Editing a minibinder against a SurA N-terminal domain-containing protein

The starting design is a 64-residue minibinder that lays its first two helices against a largely helical site on a SurA N-terminal domain-containing protein from a Deltaproteobacteria bacterium. Every structure and binding outcome here is computed, not measured.

Target sequence: MRHVILATMLATGTAHAAPVGAVVEIDRSIAHVGDAVIWESDVASRVKAGADRAAVIENLIDDELVLAEGTKAGISIDKSEVLAALDEIKKQNNLDDAGLDKALADNGYTRARYLVDLDRQLHLLRTKNQLVALKVMIEDAAVDAEIKVRKLPATDENKQTVKTELRRAAMEKLQVEWLKNLRKRAYITRRP

Starting binder: SIKDDMFLALWKREIEEAVKKGNKEEAKLLFELFKDFLKLNNAPPDFKKKFEKIIKKFFKKLKK

Predicted complex (target, then binder):
Amino acid sequence: MRHVILATMLATGTAHAAPVGAVVEIDRSIAHVGDAVIWESDVASRVKAGADRAAVIENLIDDELVLAEGTKAGISIDKSEVLAALDEIKKQNNLDDAGLDKALADNGYTRARYLVDLDRQLHLLRTKNQLVALKVMIEDAAVDAEIKVRKLPATDENKQTVKTELRRAAMEKLQVEWLKNLRKRAYITRRP
Amino acid sequence: SIKDDMFLALWKREIEEAVKKGNKEEAKLLFELFKDFLKLNNAPPDFKKKFEKIIKKFFKKLKK
């Protein structure tokens, strides 16, 4: 579940008003989340990549709610952190700047847009970790009880597998409840 | 892929920030969360191995 959400976030290519010669094309607002605007170009790029339009809109709304909640909680991302993440990507792929720019262009990115997306994705990840994931605790007793319910041998390997599954389920549940509460408190308008 | 590279870099940054702040328990939990993420999403074995090597070095620096 979280894997799918993160992958969707990374596929975003966002553009507002892309002038062509003397003609200015006006992007269309699809939804408002507080002061944030979700644009047709944000939605269209994801739908073009195969995602369901209604689901894309709801996922983008959720992202804006998370970003806003992170900002309220004092979560911020330094530019140096974003640049360090980019440098790590270059190092891992043995790329110089020209090679990076070519790889990004092959995937529909400029360097500037990729940095904006890195910043956004780091903000989302840090917020979810700090406000949701780090609050999840899986007690040994819960693992032992689940081992018993599943009638599994109480080996270290089975305990670790069960713990992993219990943590994932608890995180998913907590995130769903958290987002539901954020939606109740927010001003959201939709013009799909 | 460019998406896999982004995920690795972002998670590495999160764990490094916890380490930098001296929050050993947070760093350990974040590492376990990322291992769970990789396991559940069937990441390629060499990607997992690469990441675990990097994180082991960070935990050694913490002298845990």
């Amino acid at each position: 579940m979280r894997h799918v959400i993160l992958a969707t976030m990374l596929a975003t290519g966002t553009a507002h008003a892309a002038p062509v010669g003397a003609v200015v094309e006006i992007d269309r607002s699809i939804a408002h989340v507080g002061d944030a605007v979700i644009w047709e170009s944000d939605v269209a790029s994801r739908v073009k990549a195969g995602a369901d339009r209604a689901a894309v809109i709801e996922n983008l709304i959720d992202d804006e709610l998370v970003l806003a909640e992170g900002t309220k909680a004092g979560i911020s991302i330094d530019k140096s952190e974003v640049l360090a993440a980019l440098d790590e990507i270059k190092k891992q792929n043995n790329l110089d700047d020209a090679g990076l720019d070519k790889a990004l262009a092959d995937n529909g990115y400029t360097r500037a847009r990729y940095l904006v997306d890195l910043d956004r994705q780091l903000h989302l990840l840090r917020t979810k970790n700090q406000l949701v994931a780090l609050k999840v605790m899986i007690e040994d007793a819960a693992v032992d009880a689940e081992i018993k319910v599943r009638k599994l041998p109480a080996t270290d390997e089975n305990k670790q597998t069960v713990k992993t599954e219990l943590r994932r389920a608890a995180m998913e549940k907590l995130q769903v409840e958290w987002l539901k509460n954020l939606r109740k408190r927010a001003y959201i308008t939709r013009r799909p | 892929s460019i998406k896999d590279d982004m995920f690795l870099a972002l998670w590495k940054r999160e764990i490094e920030e916890a380490v930098k702040k001296g929050n050993k328990e947070e760093a350990k939990l974040l590492f376990e969360l990322f291992k769970d993420f990789l396991k559940l999403n069937n990441a390629p074995p060499d990607f997992k191995k690469k990441f675990e090597k990097i994180i082991k070095k960070f935990f050694k620096k913490l002298k845990k």

On binder helix 1, I2, M6, A9 and L10 meet a surface that includes target I89, L104, L118 and L122, while R13 and E14 form salt bridges with target E81 and R126. Helix 2 covers target A133, L134 and M171. Each design below edits the reference, meaning the best binder so far.

What does L29Q do on helix 2? Computed binding goes up. Leucine rests against target L134, and glutamine keeps that contact while adding a hydrogen bond to the same residue's backbone, a plausible source of the gain. L29Q enters the reference.

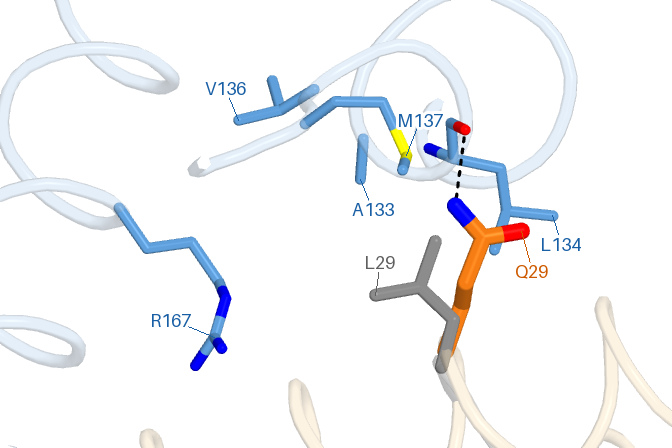
L29Q beside target L134, with the old side chain gray, the new one orange and target residues blue. Dashes in these pictures mark polar contacts in a single prediction; a bond that most other predictions lack is treated as absent in the text.

How do K3Q, D5M, A9Q and E14K fare together? This design is expected to be a far weaker binder, and it cannot be placed reliably on the target. In the reference, binder D5 hydrogen-bonds to target N93, and A9 nestles against target A85, E88 and I89. Those contacts may suffer, and lysine at 14 would probably repel target R126. The reference stands.

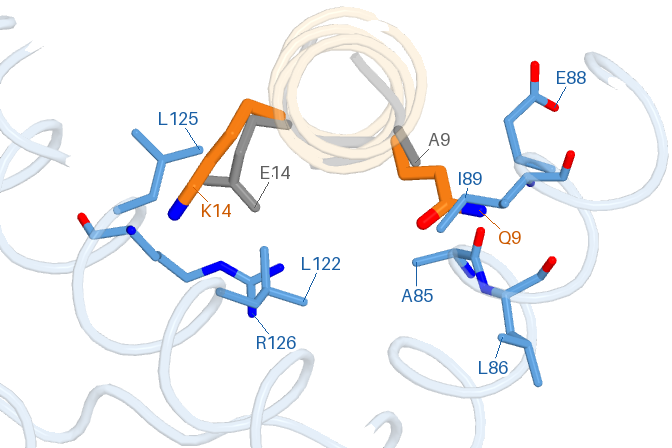
E14K and A9Q laid onto the earlier pose, near target A85, I89 and R126.

What about K3V, L8N and I54E? Computed binding goes down. Position 3 has no stable target contact either way, and a glancing touch on target Q92 passes from binder I54 to N8. These contacts explain little, though losing two hydrophobic side chains might unsettle the binder's own fold. None is kept.

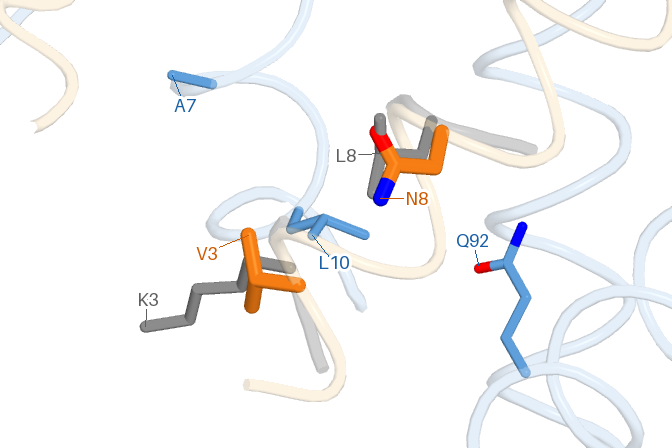
K3V and L8N with target A7, L10 and Q92.

Where do R13E, E26D and I54A lead? The expected result is a weaker binder, so the reference holds. Position 13 trades its salt bridge with target E81 for a clash of negative charges, a plausible cost. However, D26 also loses the hydrogen bond to target Q130, and A54 no longer grazes target Q92, so the blame cannot be assigned.

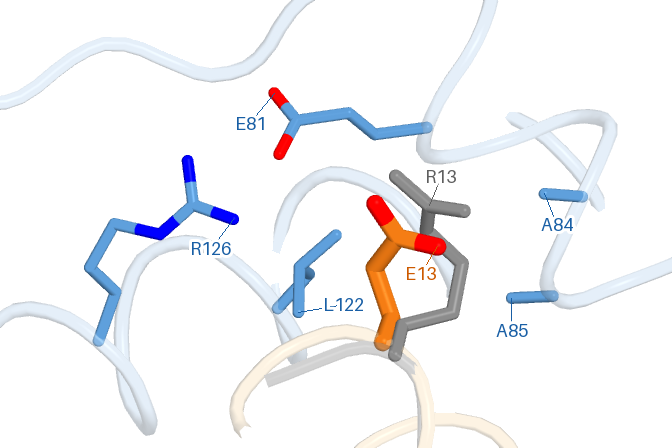
R13E near target E81, L122 and R126.

What follows from I2L, E14Q and K50N? Computed binding falls, and the edits are dropped. Leucine at 2 loses isoleucine's hold on target L104, N107 and Y114. Glutamine at 14 keeps its packing but offers target R126 a hydrogen bond in place of a salt bridge, while N50 loses the hydrogen bond to target N93. Any of these could contribute.

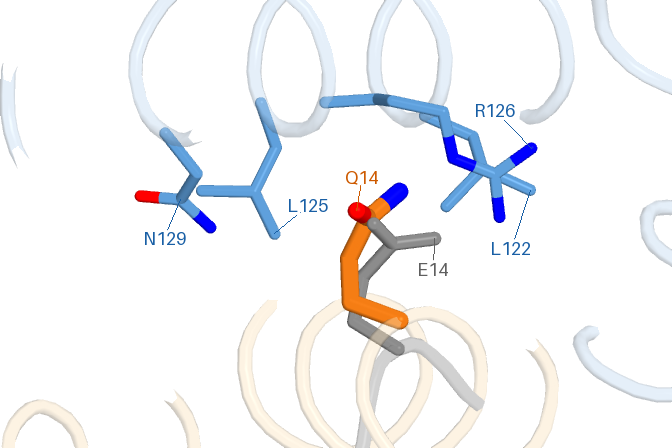
E14Q beside target L122, L125 and R126.

Does F37I change anything? Computed binding stays about level. Isoleucine finds target L6, where phenylalanine has no consistent partner, but binder L33 loses contact with target A133. The changes may offset each other, and the reference keeps F37.

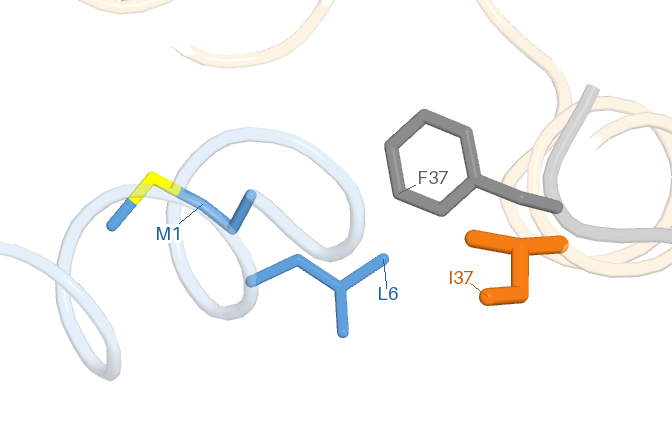
F37I near target M1 and L6.

What happens with A9N, L10F, L33V and F37L? Computed binding drops sharply, leaving no trustworthy pose and the reference unchanged. Binder L10 normally lies against target Q121 and L122, and L33 against target A133 and M171. Larger residues at 9 and 10 may crowd helix 1, while the shorter valine may leave a gap under helix 2.

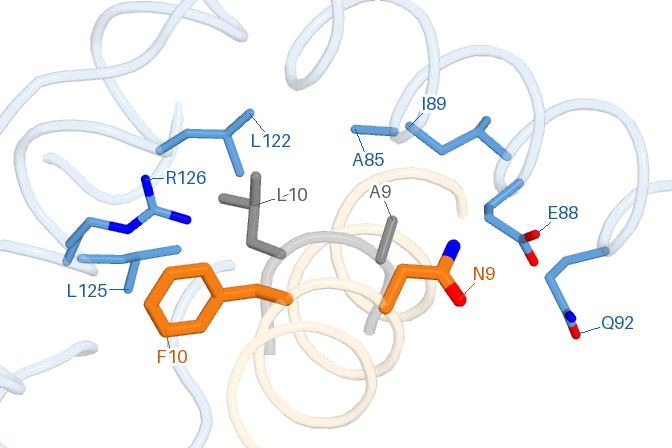
L10F and A9N with target A85, I89 and L122.

How does the binder take L10K, L33D and K50N? It is expected to be much weaker, with no dependable placement, and the edits are discarded. Two leucines that cover hydrophobic target surface become charged, and burying a charge without a partner is generally costly. That is a likely cause, though K50's hydrogen bond to target N93 is also at stake.

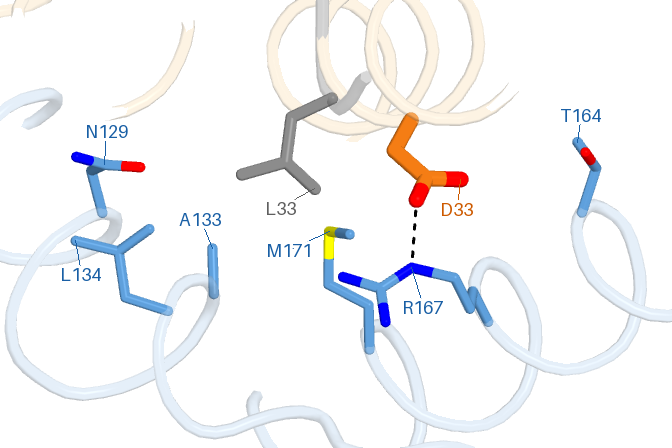
L33D near target A133, L134 and M171.

What does R13S do alone? Computed binding is essentially unchanged. Arginine packs against target E81, A84 and A85 and forms a salt bridge with the first, whereas serine only brushes target E81, L122 and R126. The bridge therefore seems dispensable, suggesting that the earlier R13E design suffers from repulsion or from its other edits. The reference retains R13.

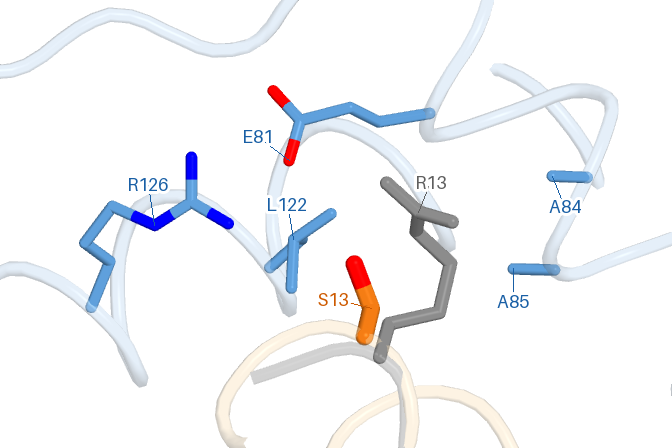
R13S near target E81, A84 and A85.

What comes of D5T, E26M, K28F and F51W? This design is expected to be a stronger binder. T5 keeps the hydrogen bond to target N93 and leans on target Q92, while W51 brings helix 3 against target E88 and Q92. M26 gives up the hydrogen bond to target Q130 but stays on target L134, a suitable hydrophobic neighbor. F28 makes no lasting target contact. Added packing may explain the gain, though no edit is isolated, and all four join the reference.

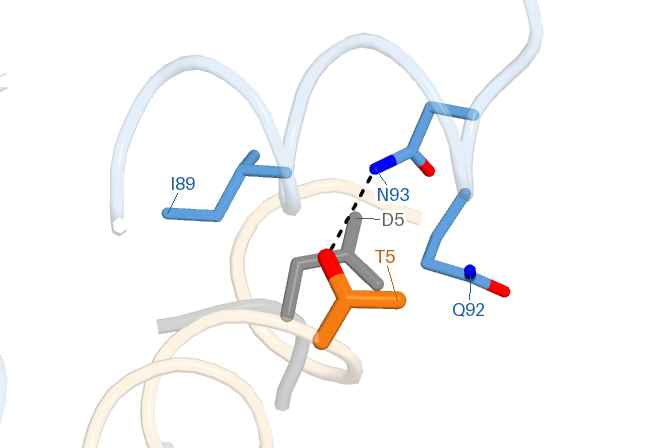
D5T beside target I89, Q92 and N93.

What is the effect of I2G? Computed binding goes down. In this reference, isoleucine sits in a hydrophobic cluster of target I89, L95, A103 and L104. Glycine has no side chain to put there, and binder T5 also loses its hydrogen bond to target N93. I2 appears to anchor this end of the helix, and it stays.

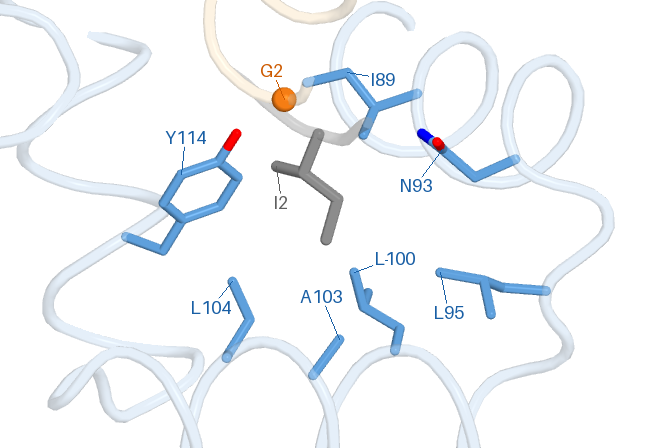
I2G among target I89, L95, A103 and L104.

And L33W? A weaker binder is expected, so leucine remains. Tryptophan still meets target A133 and M171 but exchanges target L134 for R167. Farther along, binder D36 loses its hydrogen bond and packing with target T164, and K39 its hydrogen bond to target T161. The bulky ring may nudge helix 2 out of position.

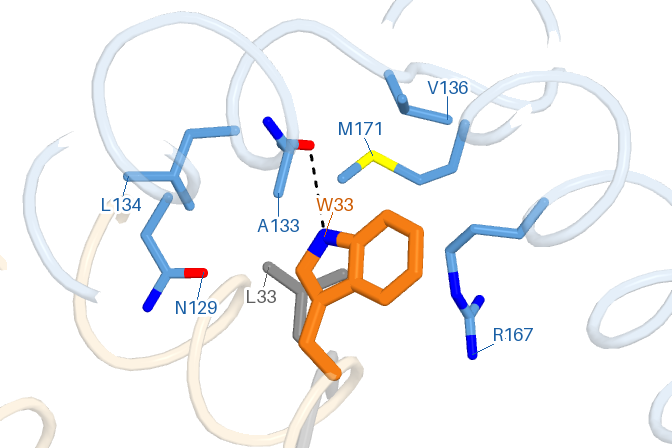
L33W beside target A133, R167 and M171.

How do A9K, L10F and E14K work out? Computed binding falls steeply, no reliable pose emerges, and the reference is kept. A long, charged lysine may fit poorly in alanine's place by target A85 and I89, phenylalanine may crowd target L122, and K14 would face the positive target R126. Their separate effects are unknown.

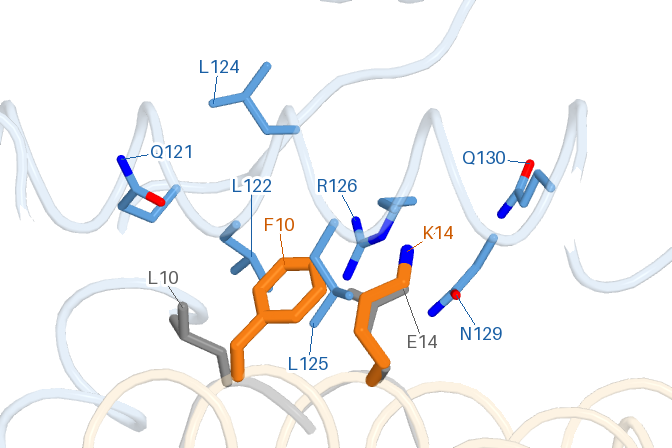
L10F and E14K laid onto the earlier pose, near target Q121, L122 and R126.

What do M6K, A9S and L30G bring? The design is expected to be a far weaker binder, its placement is uncertain, and it is set aside. In the reference, binder M6 covers target I89 and L118, and L30 covers target N129 and L134. The edits make helix 1's contact face more polar and strip a side chain from helix 2, probably undermining both patches.

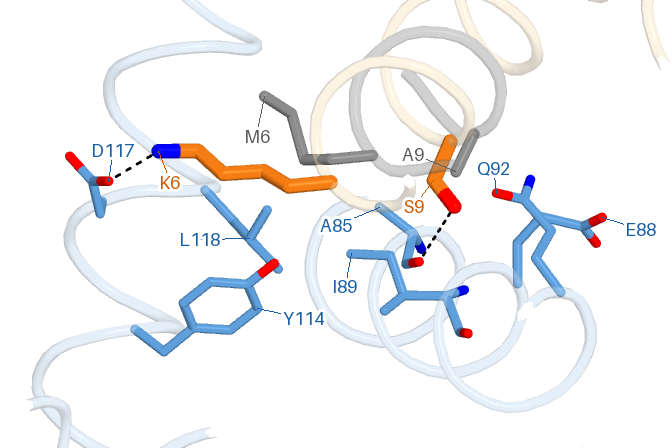
M6K and A9S with target A85, I89 and L118.

What happens with A9V, R13S and E17Y? Computed binding goes up, and all three are kept. Valine holds alanine's contacts with target A85, E88 and I89 using more hydrophobic surface. Tyrosine removes a negative charge near target E81 and lies against target R126, while serine gives up the salt bridge at 13. Since R13S alone changes little in an earlier reference, V9 and Y17 are the likelier contributors, although the three may act together.

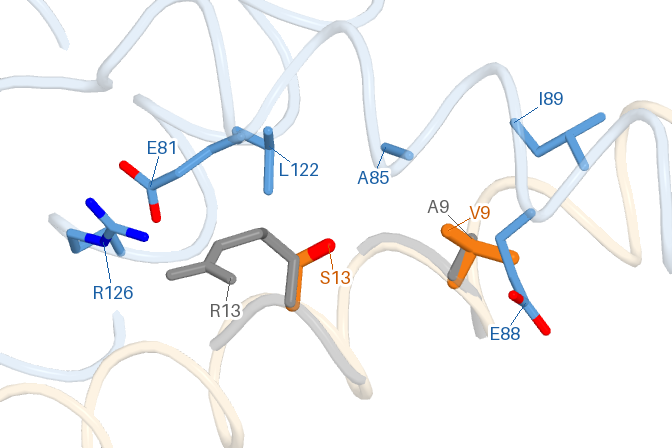
A9V and R13S near target E81, A85, E88 and I89.

This last design is the best overall and is expected to be a far stronger binder than the start. It carries D5T, A9V, R13S, E17Y, E26M, K28F, L29Q and F51W.

Final binder: SIKDTMFLVLWKSEIEYAVKKGNKEMAFQLFELFKDFLKLNNAPPDFKKKWEKIIKKFFKKLKK

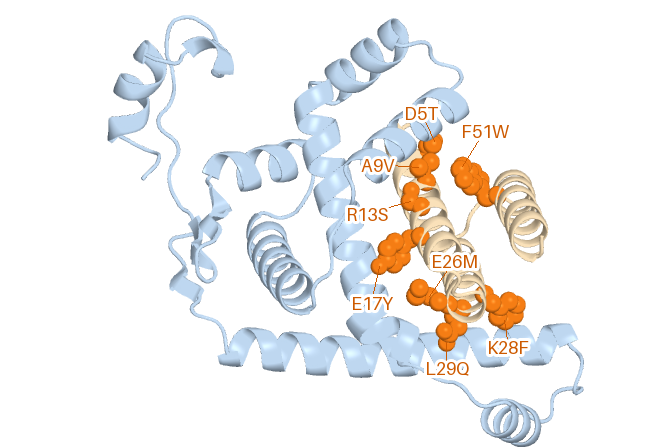
The final complex, with the target pale blue, the binder pale orange and side chains that differ from the start as orange spheres.

The predictions favor a hydrophobic face on binder helix 1: isoleucine at 2 by target L104, methionine at 6 by target L118, a compact alanine or valine at 9 by target I89, and leucine at 10 by target L122. Beside it, they favor glutamate at 14 and tyrosine at 17 against target R126, while position 13 needs no salt bridge. T5 and W51 add hydrogen bonding and packing around target Q92 and N93.

On helix 2, they favor M26, Q29 and L30 around target L134, a medium-sized hydrophobic residue at 33 by target M171, and room for D36 and K39 to reach their polar partners. They argue against glycine at 2 and tryptophan at 33. Less directly, because those edits come in groups, they also advise avoiding charges at 6, 9, 10 and 33, phenylalanine at 10, and like charges facing target E81 or R126.